The target is an HTH LuxR-type domain-containing protein from Hyphomonadaceae, possibly just one domain of it: MSAELQYDMNLSSRELDVLHWMAQGRSNAGIADMLDLSQETVGTYVKRIFAKLDVFDRTSAVMKGVMRGLVIASDPNVEAAAQQRRARSKRA

The starting binder is an antibody Fv: VH: EVQLQQSGTVLARPGASVKMSCEASGYIFTRYPMHWLKKRPGQGLEWIGTIYPGDGEASYNQRFKGKAKLTAVTSTSTAYMELSSLTNEDSAVYYCTRRRIGEPGSYALDYWGQGTTLTVSS VL: DIQMTQTTSSLSASLGDRVTISCRASQDIEKYLTWYQQKPDGTVKLLIYYANKLQSGVPSRFSGSGSGTDYSLTISNLEQEDVANYFCQQIYDSPYTFGGGTKLEIK

Computed backbone of the complex, before any changes:
């Protein structure tokens, strides 16, 4: 799609940590507790993740994160969907 | 066992382009990001960019935009880097390396290729 | 860009010694600091991640410490196979940057 409008899509380690807990189904409050951060700070990281992955919600962020091999999701349906998408890209 | 096998030494002239390869084996190529790094003598390593074989996208260090182009061919589990408009500053050893996935904080480079030496001379 | 500095470029020590290799960041990197070992044959191994967590399969004589801007790799009870170049990397934010390395030799 439009790669021209994207900037650096590499997540920092803090952003990867946040995305990991999103992929485990944790709320922002749960993530804040896990990482010893305020909920406001977690919300800021979530917005950064959305911008870098070019997505607009948590479900899309987790799906793209799993598809790119950034995280492993706890929901087996998400993992299966990502595997199917990777298999289809091999056919291209 | 995981292996990253890089293509051989390249001799090139200023202004040319070169394409080097990194063939992955022993793991699911599309599941892991792959970094490319540059090492010049007397200097630390520099991160060039990352290829995501799962969707074919790449992201770049701003310093290497327009210099480097990263691609992946999933059918052969091979990543490629093309360097264009070569100068003496591009003479270096170049590494491909796999970024680990999993637990928080574990996003380190766990497997490295052996390196490809590029020499640019007039 | 975050600059990573290893002020000691080479270091000589005896078998059985304890050595400490330093790495400093130009800003707080919140412990997102990694240590690597490159052997003379060119092979690179991950040693430590998140400043102080030991990679699986790495001997316990390796340890990491630090926070903020100042980090260290400690190698206890030096062995001949520890002859290598040791370098740090920050992965706090892009571009990911490396220290210049510290070459360890056994005298």
């Amino acid at each position: 799609m439009s790669a021209e409008l994207q900037y650096d899509m590499n997540l920092s380690s803090r952003e990867l940590d946040v995305l990991h807990w999103m992929a485990q189904g944790r709320s922002n409050a749960g993530i804040a507790d896990m990482l010893d951060l305020s909920q406001e700070t977690v919300g800021t990281y979530v917005k950064r993740i959305f911008a870098k992955l070019d997505v607009f919600d948590r479900t899309s962020a987790v799906m793209k994160g799993v598809m790119r091999g950034l995280v492993i999701a706890s929901d087996p349906n998400v993992e299966a969907a990502a595997q199917q998408r990777r298999a289809r890209s091999k056919r291209a | 066992e995981v292996q990253l096998q890089q293509s051989g030494t390249v001799l090139a002239r200023p202004g040319a382009s070169v394409k080097m390869s990194c063939e992955a084996s022993g793991y699911i190529f599309t599941r892991y990001p792959m970094h490319w790094l540059k090492k010049r003598p007397g200097q630390g390593l520099e991160w060039i960019g990352t290829i995501y074989p799962g969707d074919g996208e790449a992201s770049y260090n701003q310093r290497f935009k327009g210099k480097a182009k990263l691609t992946a061919v999933t059918s052969t589990s091979t990543a490629y880097m093309e360097l264009s408009s070569l100068t003496n500053e591009d003479s270096a050893v170049y590494y491909c390396t796999r970024r680990r996935i999993g637990e928080p904080g574990s996003y380190a480079l766990d497997y490295w290729g052996q390196g490809t030496t590029l020499t640019v001379s007039s | 860009d975050i600059q990573m500095t290893q002020t000691t470029s080479s270091l000589s020590a005896s078998l059985g010694d304890r050595v400490t290799i330093s790495c400093r960041a130009s800003q707080d990197i919140e412990k997102y600091l990694t240590w690597y070992q490159q052997k003379p044959d060119g092979t690179v191994k991950l040693l430590i991640y998140y400043a102080n967590k030991l990679q699986s399969g790495v001997p316990s004589r390796f340890s990491g410490s630090g926070s903020g801007t100042d980090y260290s790799l400690t190698i206890s009870n030096l062995e001949q196979e520890d002859v290598a170049n040791y370098f740090c990397q920050q992965i706090y934010d892009s571009p990911y940057t490396f220290g210049g390395g510290t070459k360890l030799e056994i005298k």

The site spans target residues around N10 to H20, the stretch from M67 to I72, and the C-terminal region around R86. Binder residues always carry HC or LC, for heavy or light chain, and all others are the target's. Numbering runs sequentially along each chain. Every structure and binding outcome here comes from computation, not measurement.

We begin with the starting antibody as the working design and try HC R31W with LC Y92M. The arginine pairs with E79 but sits near positive R86; the tyrosine skims S12 and S13. Predicted binding is essentially unchanged. Tryptophan rests against Q83 and R86, and methionine hydrogen-bonds backbone to backbone with S13, perhaps offsetting the lost salt bridge.

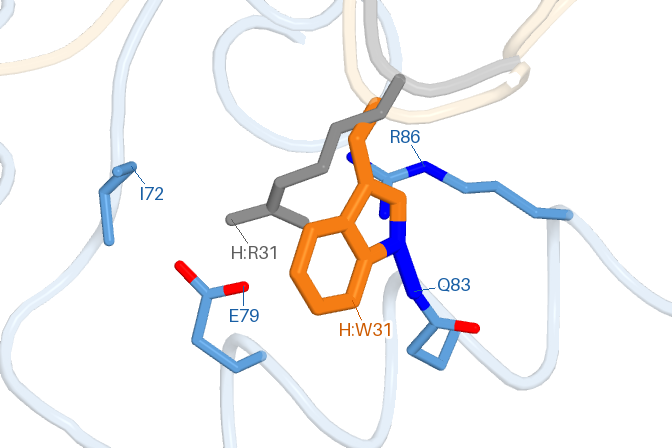
HC R31W near E79, Q83 and R86, with the old side chain gray, the new one orange and target residues blue. Throughout, dashed lines are the polar contacts of just the one model drawn; the text counts only contacts that most of the models share.

Next come HC H35N, at a position without steady contact, and HC Y107I, replacing a CDR-H3 tyrosine that touches S13 and hydrogen-bonds to L16 and D17. The calculation is indifferent. Asparagine stays clear and isoleucine only grazes L16, but new hydrogen bonds from HC S59 to D8 and M9 may compensate.

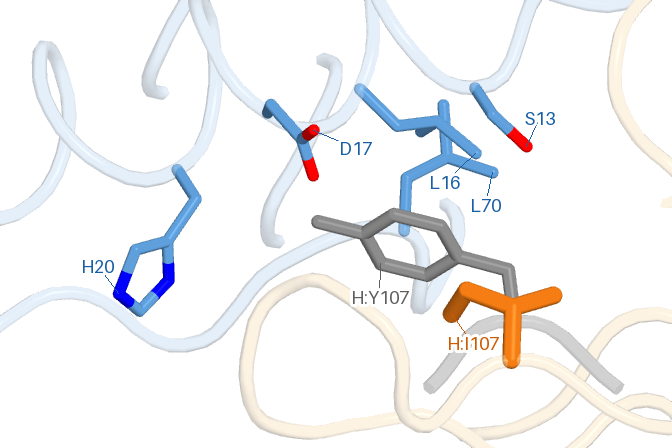
HC Y107I near S13, L16 and D17.

In CDR-H2 we pair HC D55Q with HC S59I. The aspartate lies against M67 and forms a salt bridge with R68; the serine hydrogen-bonds to N10. Predicted binding is weaker. Glutamine still hydrogen-bonds to R68, and isoleucine contacts M9 and N10. The lost charge or serine hydroxyl may matter, even though HC E57 now pairs with R68.

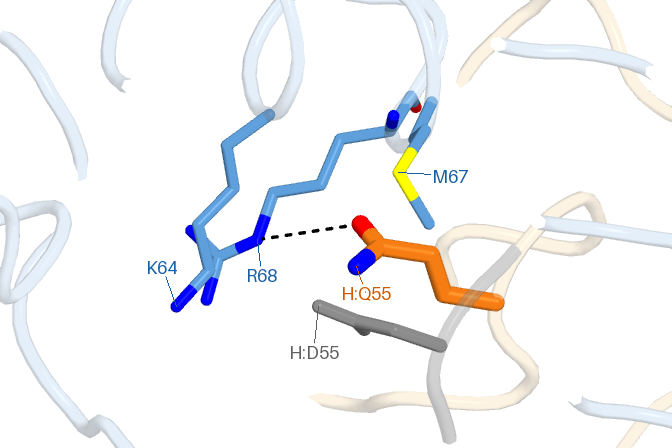
HC D55Q beside M67 and R68.

Now take HC Y107F and LC Y32L, at two tyrosines that touch S13 and hydrogen-bond to D17. The modelled interface deteriorates sharply. Phenylalanine settles against L16 and L70, while leucine hardly reaches S13. Removing both hydroxyls probably leaves the acidic D17 short of partners.

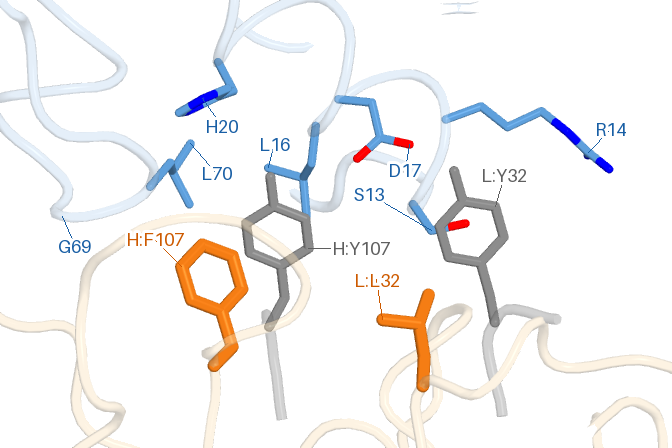
HC Y107F and LC Y32L around S13, L16, D17 and L70.

HC R31E reverses the charge facing E79 and R86, while LC Y32H shrinks a ring bonded to D17. The pair is disfavored by the calculation. Glutamate gains a salt bridge with R86, but histidine keeps only the S13 contact. HC G105 also lets go of D17, so the cost plausibly lies there.

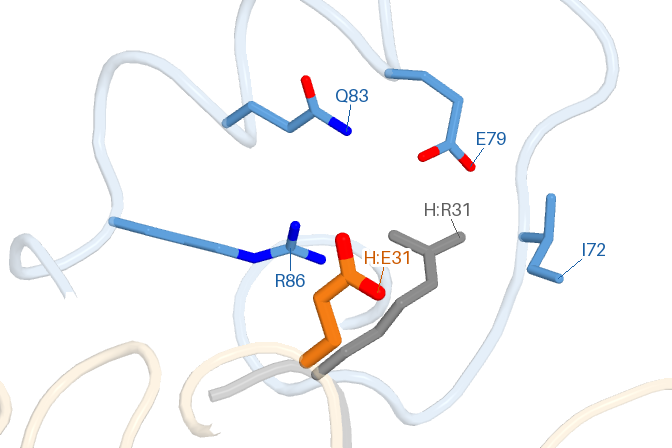
HC R31E near E79 and R86.

The next candidate combines HC T30I, where threonine leans on R86, with LC Y96P, where tyrosine hydrogen-bonds to the L11 backbone. Predicted binding holds level. Isoleucine keeps the R86 contact and proline merely brushes N10, suggesting that the bond to L11 is replaceable.

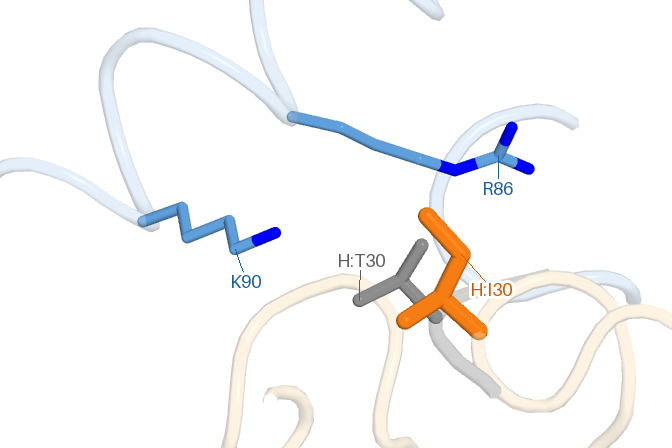
HC T30I near R86 and K90.

With HC R31K and LC Y96W, we again replace the partners of E79 and the L11 backbone. Predicted binding is stronger, and this becomes the working design. Lysine lies against R86, tryptophan covers N10, and HC R99 gains a hydrogen bond to the L70 backbone. The new contacts may outweigh the lost polar ones, though neither mutation can be credited alone.

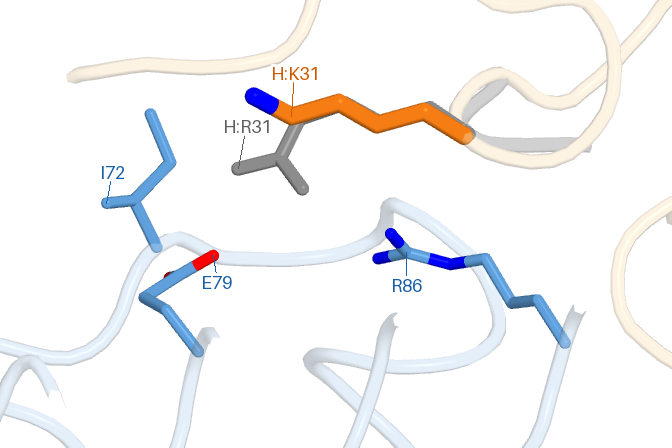
HC R31K near E79 and R86.

On that background, HC G54R enlarges a glycine just within reach of M67, R86 and S89, and LC Y32G removes the ring at S13 and D17. Together they are expected to reduce affinity greatly. Arginine contacts M67 and R86, putting like charges together, and the D17 hydrogen bond disappears. Both could contribute.

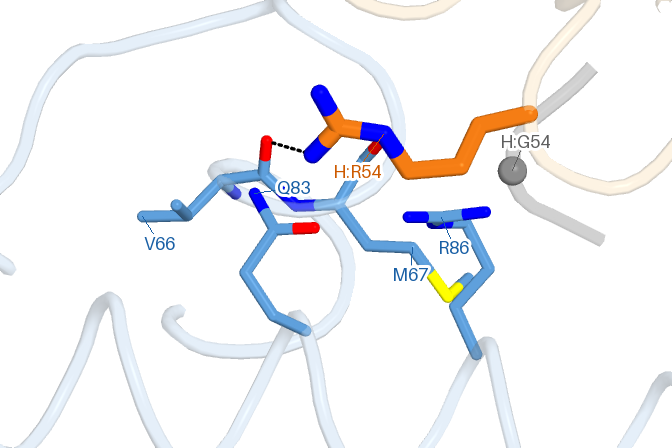
HC G54R beside M67 and R86.

Back in CDR-H3, we try HC I101L and HC G105P. The isoleucine touches G69 and I72, and the glycine backbone hydrogen-bonds to D17. The modelled interface improves, so we carry both mutations forward. Leucine adds V71, and proline nestles against L16, H20 and V71. HC E103 now meets H20 and I72, HC Y107 bonds to the L11 backbone, and HC P104 loses its contacts. The loop seems to fit this largely nonpolar patch more closely.

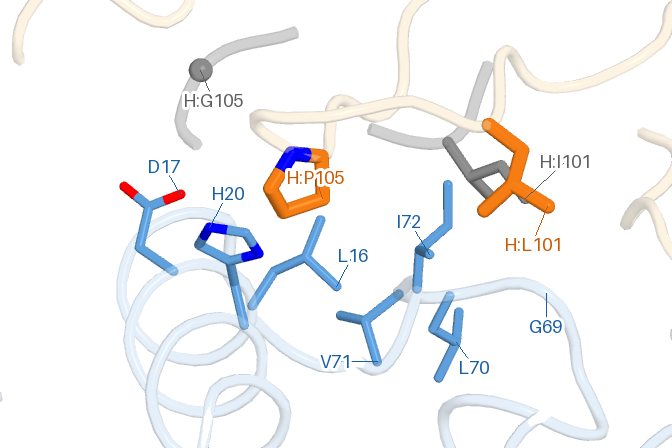
HC I101L and HC G105P among L16, H20, V71 and I72.

Consider HC P33L, at a CDR-H1 proline resting on G69, with LC D93E, at an aspartate skimming S12. Predicted binding is much weaker. The pose shifts, leucine makes only glancing contact with R68 through L70, and glutamate finds no steady partner. A compact proline probably suits the close approach to G69.

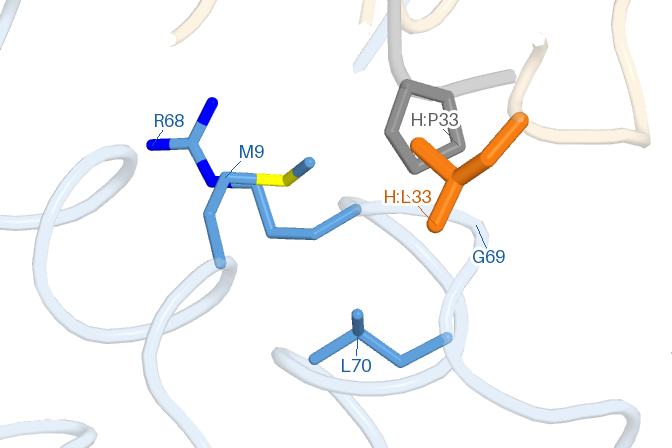
HC P33L near R68, G69 and L70.

HC P105H replaces the proline against L16, H20 and V71, and LC E30A replaces the salt-bridge partner of R14. The calculation disfavors this candidate. Histidine only grazes D17, alanine scarcely reaches R14, and neighboring CDR-H3 contacts loosen. A larger, polar ring may fit poorly where proline sat.

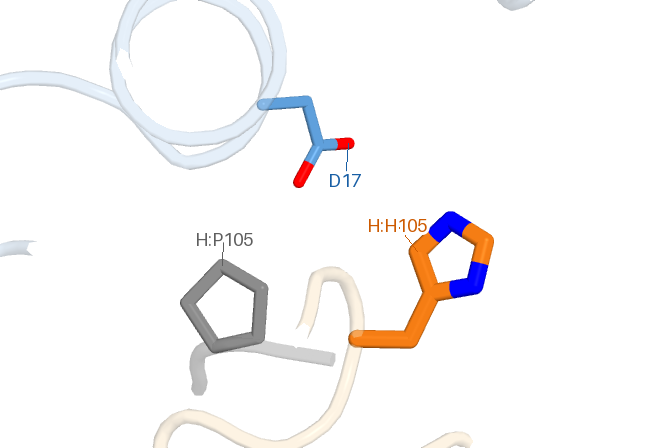
HC P105H near D17, with the old binder laid onto the new pose.

Next are HC D55N and LC Y32E, at the partners of R68 and D17 respectively. The modelled interface deteriorates badly. Asparagine keeps only faint contact, while glutamate hydrogen-bonds to S13 but sits close to D17. Electrostatics offers a likely explanation: an attraction is lost and a repulsion introduced.

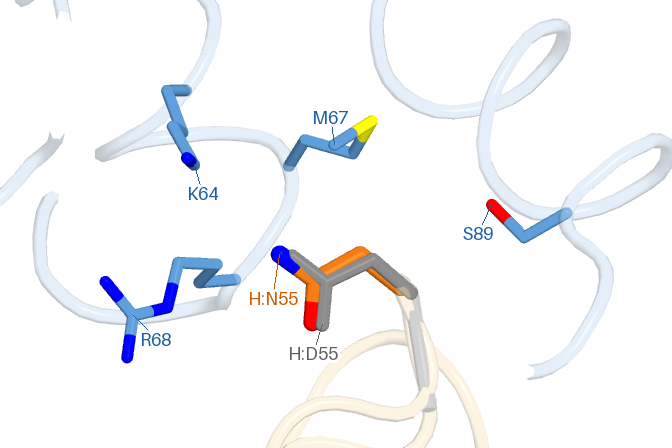
HC D55N near K64, M67 and R68.

HC D55S also alters the partner of R68, this time alongside HC Y107A, where tyrosine now bonds to L11 and lies against L11 and L16. Predicted binding falls steeply. The pose moves, leaving serine barely in reach of R68 and S89, and alanine of S13. These small side chains apparently cannot hold either patch.

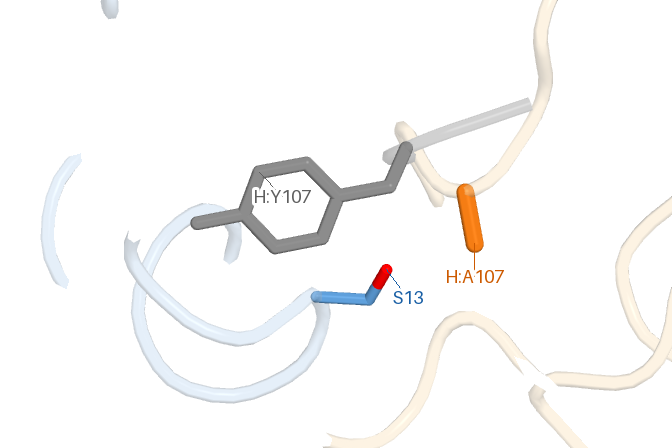
HC Y107A near S13, with the old binder laid onto the new pose.

HC Y52K and HC D55T replace a tyrosine and an aspartate that both contact R68. This candidate is strongly disfavored by the calculation. No reliable pose emerges, so we cannot read new contacts. Removing an acid and adding a base beside an arginine is a plausible cause.

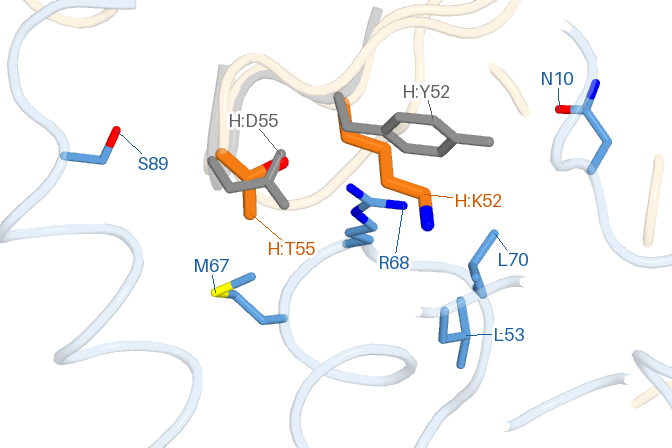
HC Y52K and HC D55T near M67 and R68, with the variant laid onto the earlier design's pose.

Turning to the light chain, LC Y32R changes the residue at S13 and D17, and LC I91N changes one whose backbone bonds to S13. Predicted binding stays about the same. Asparagine loses that bond, but arginine hydrogen-bonds to S13 and forms a salt bridge with D17. Unlike the other replacements here, it still engages D17, which may explain the tolerance.

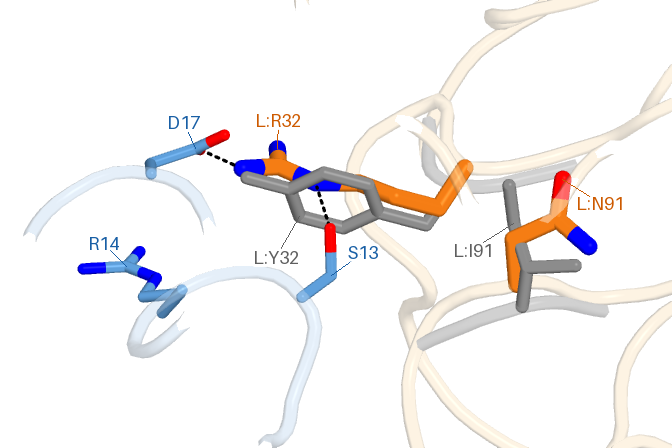
LC Y32R and LC I91N near S13, R14 and D17.

We revisit HC T30I, beside R86, now with HC R99K, whose arginine hydrogen-bonds to the G69 and L70 backbone. The calculation shows no clear preference. Isoleucine extends to K90, and lysine preserves the backbone bonds, so either long, basic side chain seems adequate.

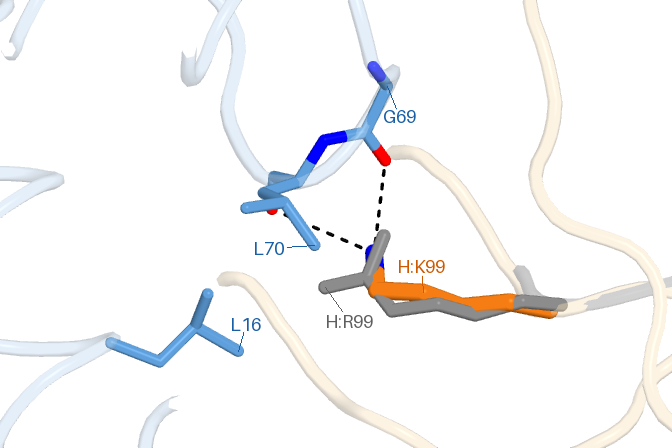
HC R99K beside G69 and L70.

HC G56Y puts a ring where glycine has no steady contact, while LC E30K reverses the charge paired with R14. Expected affinity hardly moves. Tyrosine bonds to the S89 backbone and lies along the tail through A92, while lysine has no steady partner. Gain and loss may cancel.

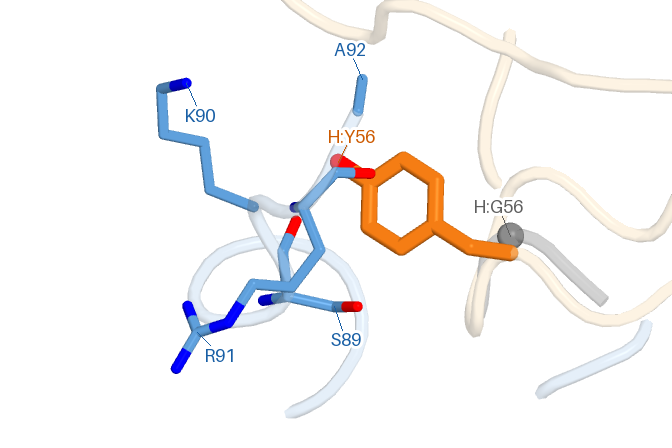
HC G56Y along S89, K90, R91 and A92.

HC P105L and HC Y107F change the proline on L16, H20 and V71 and the tyrosine bonded to L11. The pair is expected to reduce affinity substantially. Leucine just brushes D17, phenylalanine has no steady contact, and nearby contacts with H20 and V71 vanish. Hydrophobicity alone seems insufficient; the loop may need proline's shape, tyrosine's hydroxyl, or both.

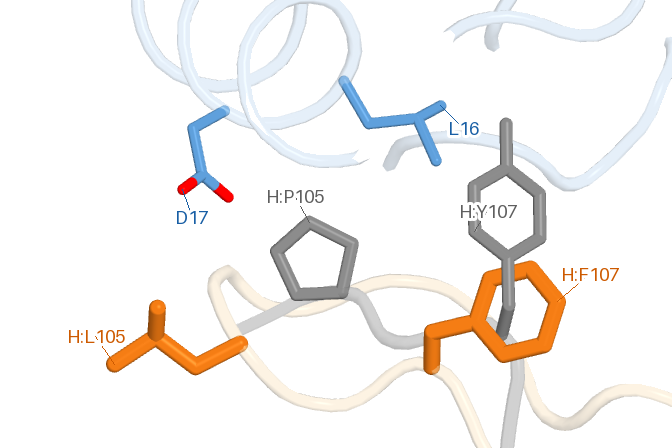
HC P105L and HC Y107F near L16 and D17, with the old binder laid onto the new pose.

The best design overall carries HC R31K, HC I101L, HC G105P and LC Y96W. Its modelled interface is confident, and its predicted binding is far stronger than at the start.

Its sequence is: VH: EVQLQQSGTVLARPGASVKMSCEASGYIFTKYPMHWLKKRPGQGLEWIGTIYPGDGEASYNQRFKGKAKLTAVTSTSTAYMELSSLTNEDSAVYYCTRRRLGEPPSYALDYWGQGTTLTVSS VL: DIQMTQTTSSLSASLGDRVTISCRASQDIEKYLTWYQQKPDGTVKLLIYYANKLQSGVPSRFSGSGSGTDYSLTISNLEQEDVANYFCQQIYDSPWTFGGGTKLEIK

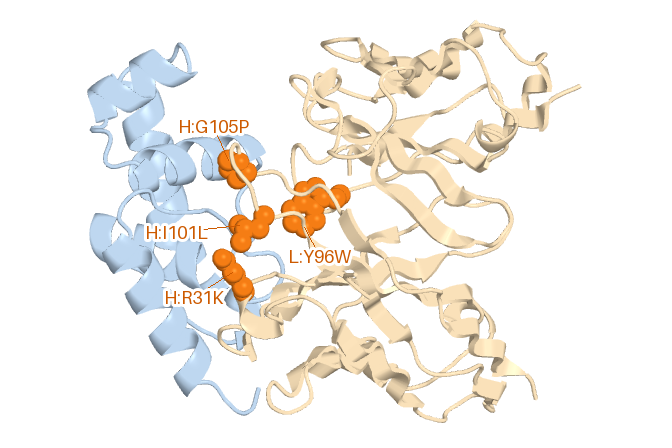
The final complex, with the target pale blue, the binder pale orange and the side chains that differ from the start as orange spheres.

So what does this target want? Because mutations come in pairs, individual roles remain inferences. The predictions favor an acid at HC D55 and a ring at HC Y52, both facing R68; every candidate removing that acid fares worse. They favor tyrosine at LC 32, or possibly arginine, to engage D17. Across L16, H20, V71 and I72, they favor the nonpolar fit of HC L101 and HC P105. HC Y107 should keep its hydroxyl for L11, although isoleucine is tolerated before the loop changes. Near G69 and L70, they favor compact HC P33 and a basic donor at HC 99, with HC K31 at R86 and LC W96 at N10 completing the fit.

The predictions argue against acids beside D17, added positive charge at HC 52 or HC 54, and larger side chains in place of the prolines at HC 33 and HC 105.